User: The target is a bacterial thioredoxin, a small redox protein, paired with a 79-residue minibinder.

Target: MTQQLTKEEFLEKVFNFEEKKDWEYQGDKPALIDFYADWCGPCKMVAPVLEEISEEYGDKMHVYKVNTDEQQELSMAFGIQSIPSLLFIPMGEKPQMAQGALPKETLLQAMKEVLKVE

Starting binder: DNPVWFIFELPGISYRFRFDGDPERDRRQFEAAVETLERLPEGSLVRIRDAQGNEFRRRYRRRELGFFRRLLRRLLRRR

In silico complex, binder last:
Amino acid sequence: MTQQLTKEEFLEKVFNFEEKKDWEYQGDKPALIDFYADWCGPCKMVAPVLEEISEEYGDKMHVYKVNTDEQQELSMAFGIQSIPSLLFIPMGEKPQMAQGALPKETLLQAMKEVLKVE
Amino acid sequence: DNPVWFIFELPGISYRFRFDGDPERDRRQFEAAVETLERLPEGSLVRIRDAQGNEFRRRYRRRELGFFRRLLRRLLRRR
């Protein structure tokens, strides 16, 4: 199941951008974060796909979501320009931000290519 | 048909934009990509992966914004 993150949970589980200048992922598995808002139609189309992925791949990766209206400071810190934005967080490499909703097949390919999850 | 990818590499993060031939999705990608280009630092690496898997790489110069905008716009015509 996808987990909704507050700013405090993000600082703890992902990256403490208040204490560190350079990216340093704090999680134990690769992650995918969906930045969304309730009013966003394309966000609603991608959400059930991410739930399917969370159920199928939850032992190999984390799937998180961030409500940009509720977590404005967190969203601004990551320069969210449009929604949905999908942040792919590999182990040991810089993250990659994909703009817009992606079909499931494309998400799976990005998971394989960027997160090394299949 | 394989999508075309535009990838902007910054020191701490990469931004990826996918063009798959759907008019509405591609238009939204174009708008987001142009907005990112307008703020892209000098010297950032731009990678373009075409539908055949070939990759073009180029260091970004701000004076080239018009060139990249036209290049991205041509993808909207590939339907």

Where is the site?

Reply: Binder strand 2 pairs with the target's backbone from Pro95 to Gln99. Strand 1 reaches target Lys94 and Thr106, helix 1 faces Gln81, and strand 3 reaches Glu113. All structures and outcomes here are computed, not measured.

User: The starting binder is the parent sequence until something beats it. Would glutamate 9 to glycine help or hurt the interaction?

Reply: Hurt badly, the prediction says. Glu9 on strand 1 forms a salt bridge with target Lys94, and with glycine no reliable pose emerges. Losing the charge and loosening the strand could both contribute.

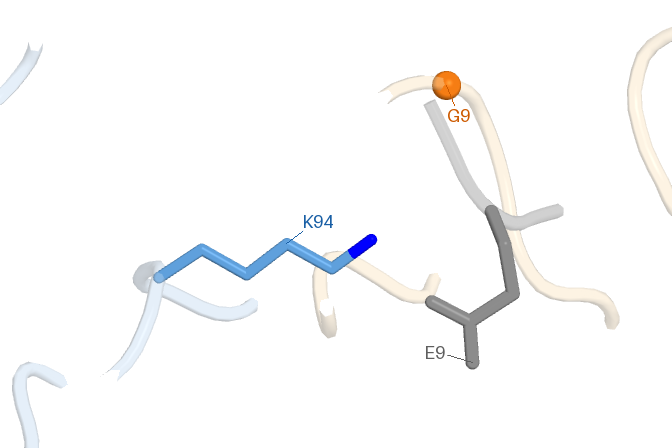
Glutamate 9 to glycine overlaid on the parent's pose, with the old side chain gray, the new residue orange and target Lys94 blue. Only one of the repeated predictions is pictured each time, with dashes for its possible hydrogen bonds; a bond that most other predictions lack is treated as absent in the text.

User: Are glutamate 35 to arginine and threonine 36 to isoleucine likely to reinforce the interaction?

Reply: No, they likely undermine it severely. Both original helix residues only graze target Gln81, and the design cannot be placed confidently. Such faint contacts don't explain the loss.

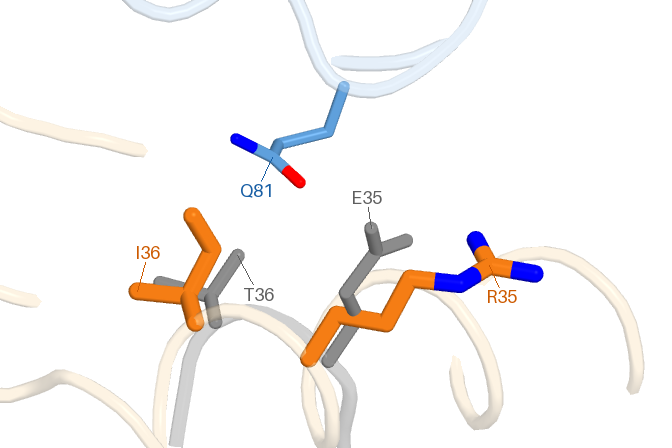
Glutamate 35 to arginine and threonine 36 to isoleucine, with target Gln81.

User: Rate proline 11 to aspartate with serine 14 to valine.

Reply: Harmful, most likely. Pro11 sits in a loop brushing target Lys94, while Ser14 makes backbone hydrogen bonds with target Pro95 and Met97 and rests against Gln96. The new pose is uncertain; an altered loop or crowding by branched valine could be responsible.

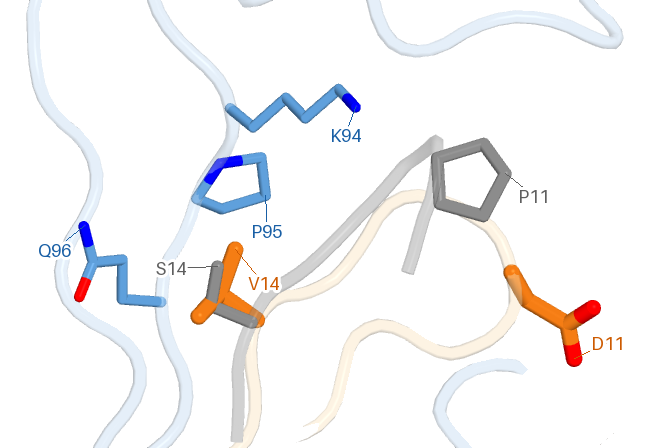
Proline 11 to aspartate and serine 14 to valine, with target Lys94, Pro95 and Gln96.

User: Would alanine 32 to isoleucine with glutamate 35 to glutamine help or hurt?

Reply: Neither, really, as modelled. Both helix positions still skim target Gln81, and position 32 keeps a faint touch on Ser82 while adding one on Gln99. The parent sequence stays.

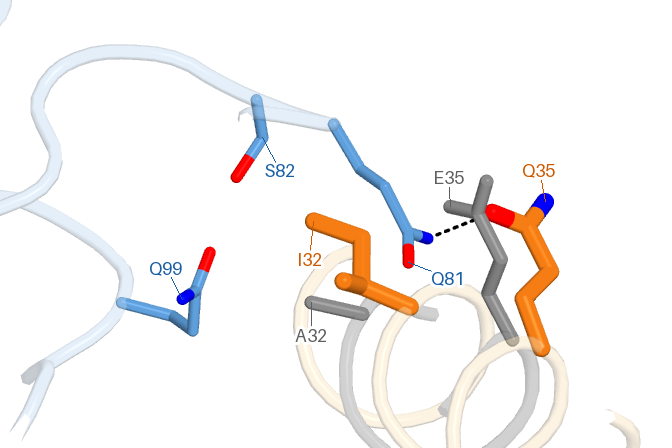
Alanine 32 to isoleucine and glutamate 35 to glutamine, with target Gln81, Ser82 and Gln99.

User: Is glycine 12 to proline likely to reinforce the interaction?

Reply: No, a large loss is predicted. Gly12 lies in the loop just touching target Lys94 and Pro95, and proline leaves no dependable pose. Its ring may restrict the turn into strand 2.

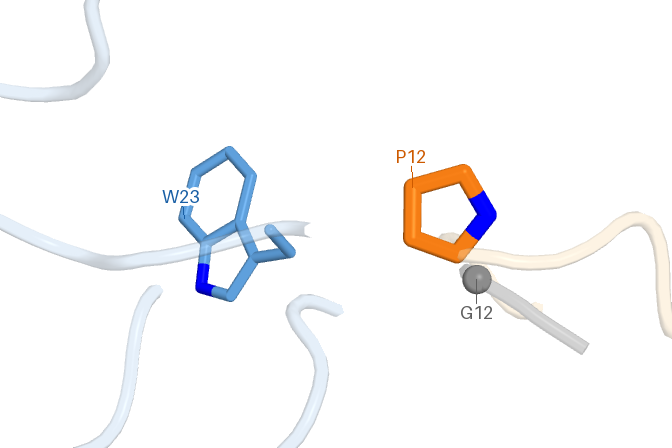
Glycine 12 to proline, with target Trp23.

User: Rate proline 11 to alanine with arginine 39 to lysine.

Reply: Most likely harmful. Arg39 on helix 1 lies against target Gln81 and hydrogen-bonds to it, whereas this design's placement is unclear. Shorter lysine might miss that bond, or alanine might slacken the loop near target Lys94.

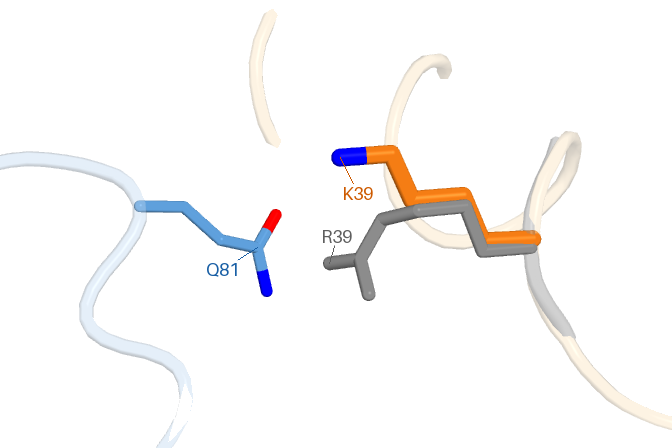
Arginine 39 to lysine overlaid on the parent's pose, with target Gln81.

User: Would glycine 12 to phenylalanine help or hurt?

Reply: Neither, by prediction, so the parent sequence stands. Phe12 keeps the light touches on target Lys94 and Pro95 and adds one on Trp23. Bulk seems tolerated here, suggesting that proline's problem is backbone geometry.

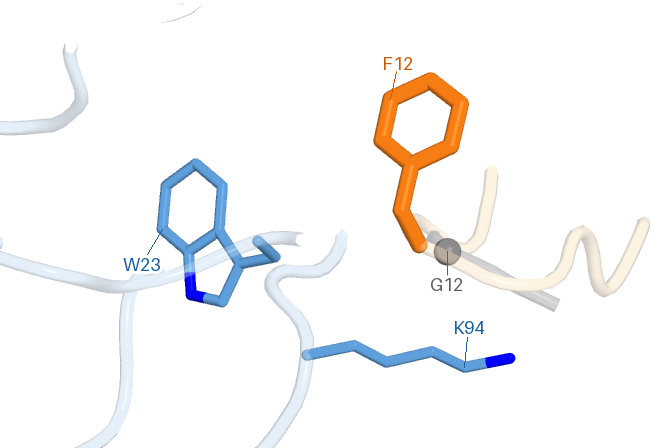
Glycine 12 to phenylalanine, with target Trp23 and Lys94.

User: Are isoleucine 13 to leucine and serine 14 to methionine likely to reinforce the interaction?

Reply: No, it is likely much weakened. Ile13 on strand 2 nestles against target Pro95 and Met97, beside Ser14's backbone pairing. No convincing complex emerges, perhaps because leucine favors strands less or methionine crowds target Gln96.

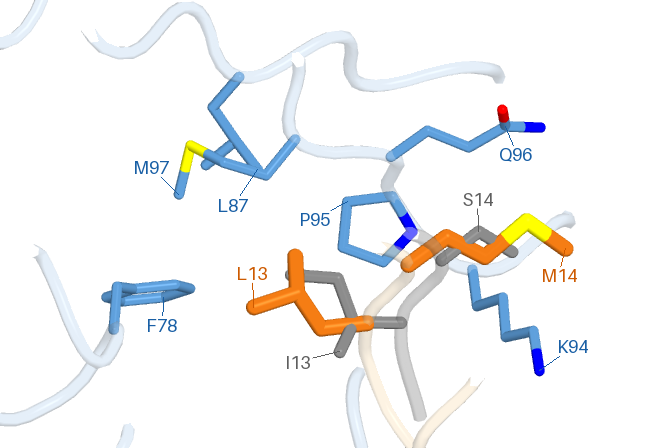
Isoleucine 13 to leucine and serine 14 to methionine, with target Phe78, Leu87 and Lys94 through Met97.

User: Rate arginine 49 to asparagine.

Reply: Neutral, most likely. Arg49 on strand 3 forms a salt bridge with target Glu113, while Asn49 makes no lasting contact. The bridge appears dispensable, though the edit is not kept.

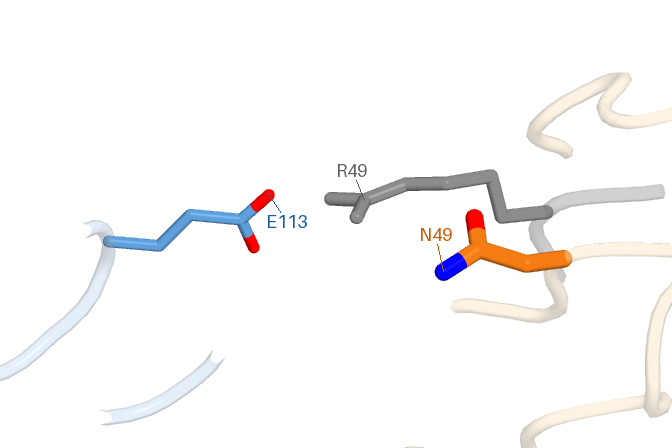
Arginine 49 to asparagine, with target Glu113.

User: Would serine 14 to alanine help or hurt?

Reply: Help, the prediction says, and this becomes the parent sequence. Ala14 retains the backbone bonds to target Pro95 and Met97 and the packing against Gln96, so its contacts don't explain the gain. Possibly a small side chain without a hydroxyl is easier to bury.

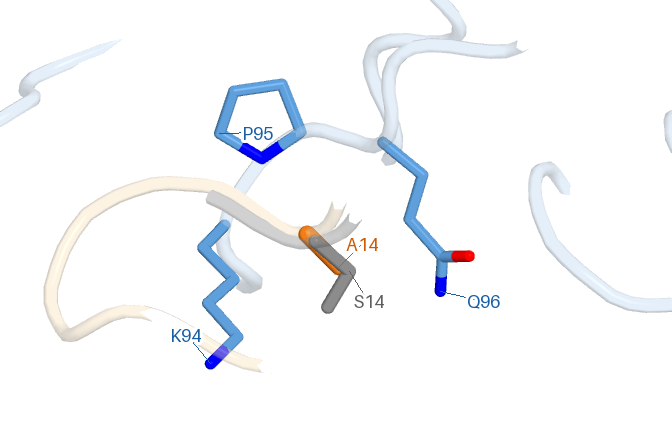
Serine 14 to alanine, with target Lys94, Pro95 and Gln96.

User: Are glycine 12 to glutamate and isoleucine 13 to tryptophan likely to reinforce the interaction?

Reply: No, they likely undermine it greatly. The parent's Gly12 grazes the target and Ile13 fits against target Pro95 and Met97, but this design has no trustworthy pose. Tryptophan may be too large, though the loop's new charge could also matter.

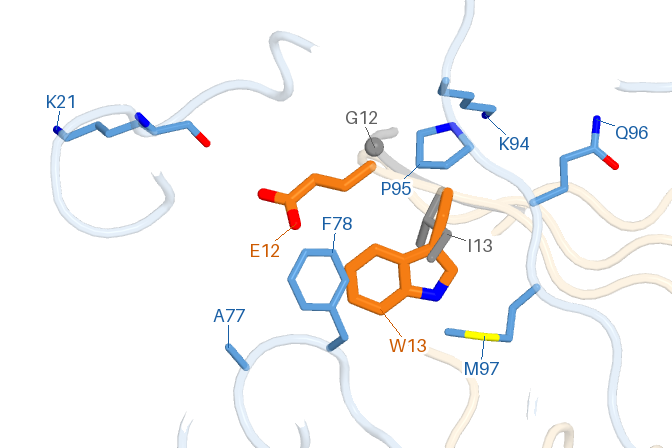
Glycine 12 to glutamate and isoleucine 13 to tryptophan, with target Phe78 and Lys94 through Met97.

User: Rate glutamate 9 to arginine with arginine 28 to methionine.

Reply: Very harmful, most likely. Glu9 pairs with target Lys94, whereas Arg28 on the helix hardly reaches target Pro42. The new pose is unresolved. Repulsion from Lys94 is plausible and fits the glycine result at position 9, but the two edits aren't separated.

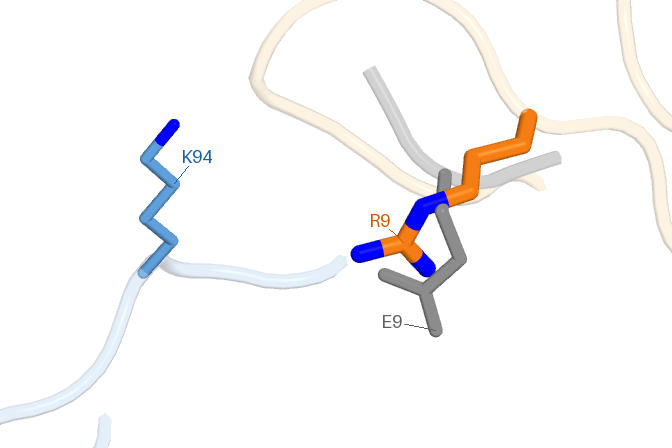
Glutamate 9 to arginine, with target Lys94.

User: Would tyrosine 15 to isoleucine with arginine 16 to leucine help or hurt?

Reply: Help, as computed, and both enter the parent sequence. On strand 2, position 15 switches its packing from target Met97 to Gln99, while binder Gln29 stops packing there. Leu16 gives up arginine's hydrogen bond to target Gln96 and salt bridge with Glu113, but keeps the backbone pairing and lies across Gln96, Met97 and Ala98. Broader nonpolar contact may outweigh the lost polar bonds.

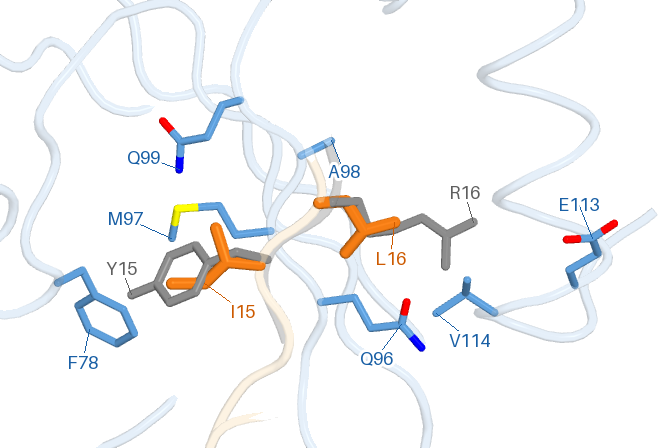
Tyrosine 15 to isoleucine and arginine 16 to leucine, with target Gln96 through Gln99 and Glu113.

User: Are isoleucine 15 to tyrosine and phenylalanine 17 to tyrosine likely to reinforce the interaction?

Reply: Yes, it is likely reinforced, and both carry forward. Tyr15 regains target Met97. Tyr17 rests on target Gln99 as phenylalanine does and adds a hydrogen bond to Gln81, presumably through its hydroxyl. Binder Glu35 and the Ala32 backbone also bond to Gln81, and Glu9 gains packing against target Lys94. Either tyrosine could contribute.

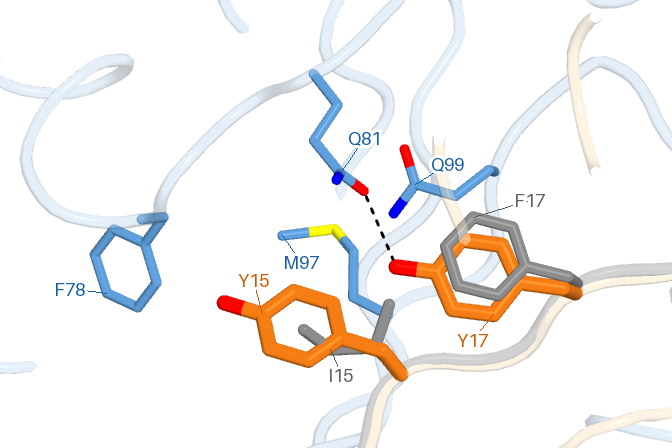
Isoleucine 15 to tyrosine and phenylalanine 17 to tyrosine, with target Phe78, Gln81, Met97 and Gln99.

User: Rate tyrosine 15 to methionine with tyrosine 17 to serine.

Reply: Most likely very harmful. The rings covering target Met97 and Gln99 both go, along with the group bonding to Gln81, and no credible pose remains. Serine is probably too short to bridge the two glutamines, and flexible methionine may replace a ring poorly.

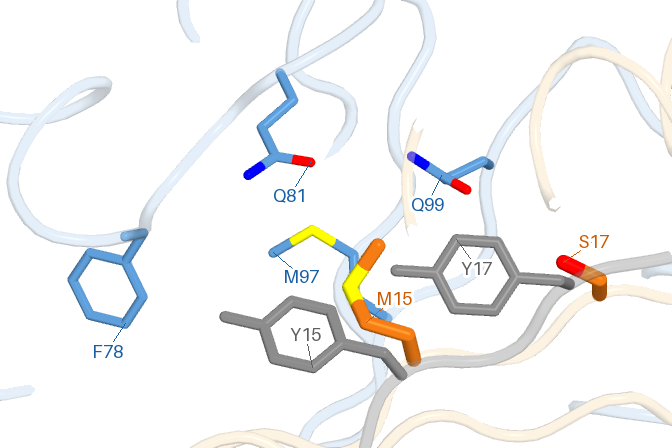
Tyrosine 15 to methionine and tyrosine 17 to serine, with target Phe78, Gln81, Met97 and Gln99.

User: Would proline 11 to tyrosine with tyrosine 17 to serine help or hurt?

Reply: Hurt greatly, by prediction. Tyr11 leaves target Lys94 to lie against Ala77 and Phe78, hydrogen-bonding to Ala77's backbone. Ser17 bonds to target Gln99 but loses tyrosine's packing and its Gln81 bond. Binder Phe8, Ile13 and Tyr15 gain contacts, yet Trp5 leaves target Thr106, and target Lys94 loses Glu9's packing and Leu10's backbone bond. The binder seems to shift, with the new contacts failing to compensate.

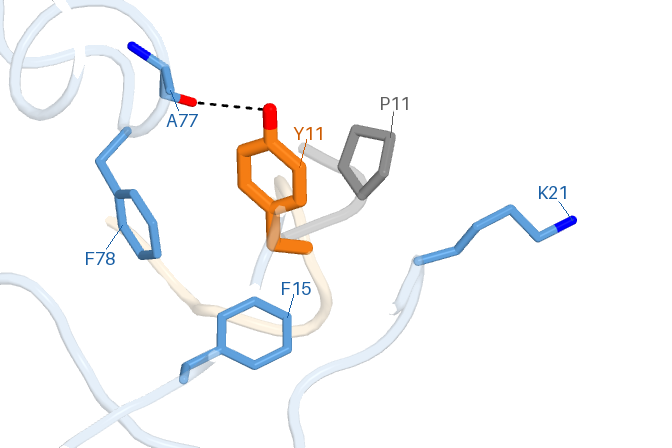
Proline 11 to tyrosine, with the parent overlaid on the new pose beside target Phe15, Lys21, Ala77 and Phe78.

User: Which design is best overall?

Reply: The one carrying serine 14 to alanine, arginine 16 to leucine and phenylalanine 17 to tyrosine. Its predicted binding is far better than the starting binder's, and its interface is confidently modelled.

Final binder: DNPVWFIFELPGIAYLYRFDGDPERDRRQFEAAVETLERLPEGSLVRIRDAQGNEFRRRYRRRELGFFRRLLRRLLRRR

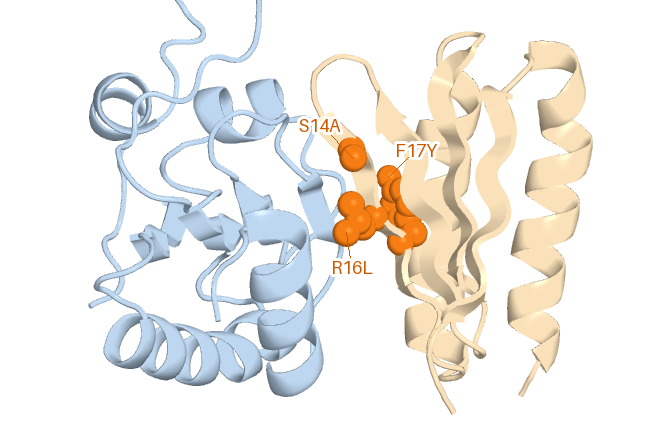
The final complex, with the target pale blue, the binder pale orange and the side chains of binder Ala14, Leu16 and Tyr17 as orange spheres.

User: What does this target want from a binder?

Reply: The predictions favor a strand whose positions 14 and 16 pair with the backbone of target Pro95, Met97 and Gln99. Along it, they favor isoleucine at 13, small alanine at 14, an aromatic ring at 15, nonpolar leucine at 16 and a tyrosine at 17 that reaches target Gln81. They also favor acidic Glu9 opposite target Lys94, while binder positions 32 and 49 look more forgiving.

They disfavor glycine at 9 and proline at 12. With less certainty, because the edits come in pairs, they also disfavor a positive charge at 9, replacing Pro11 or Ile13, larger residues at 14, serine at 17, and arginine at 35 alongside isoleucine at 36.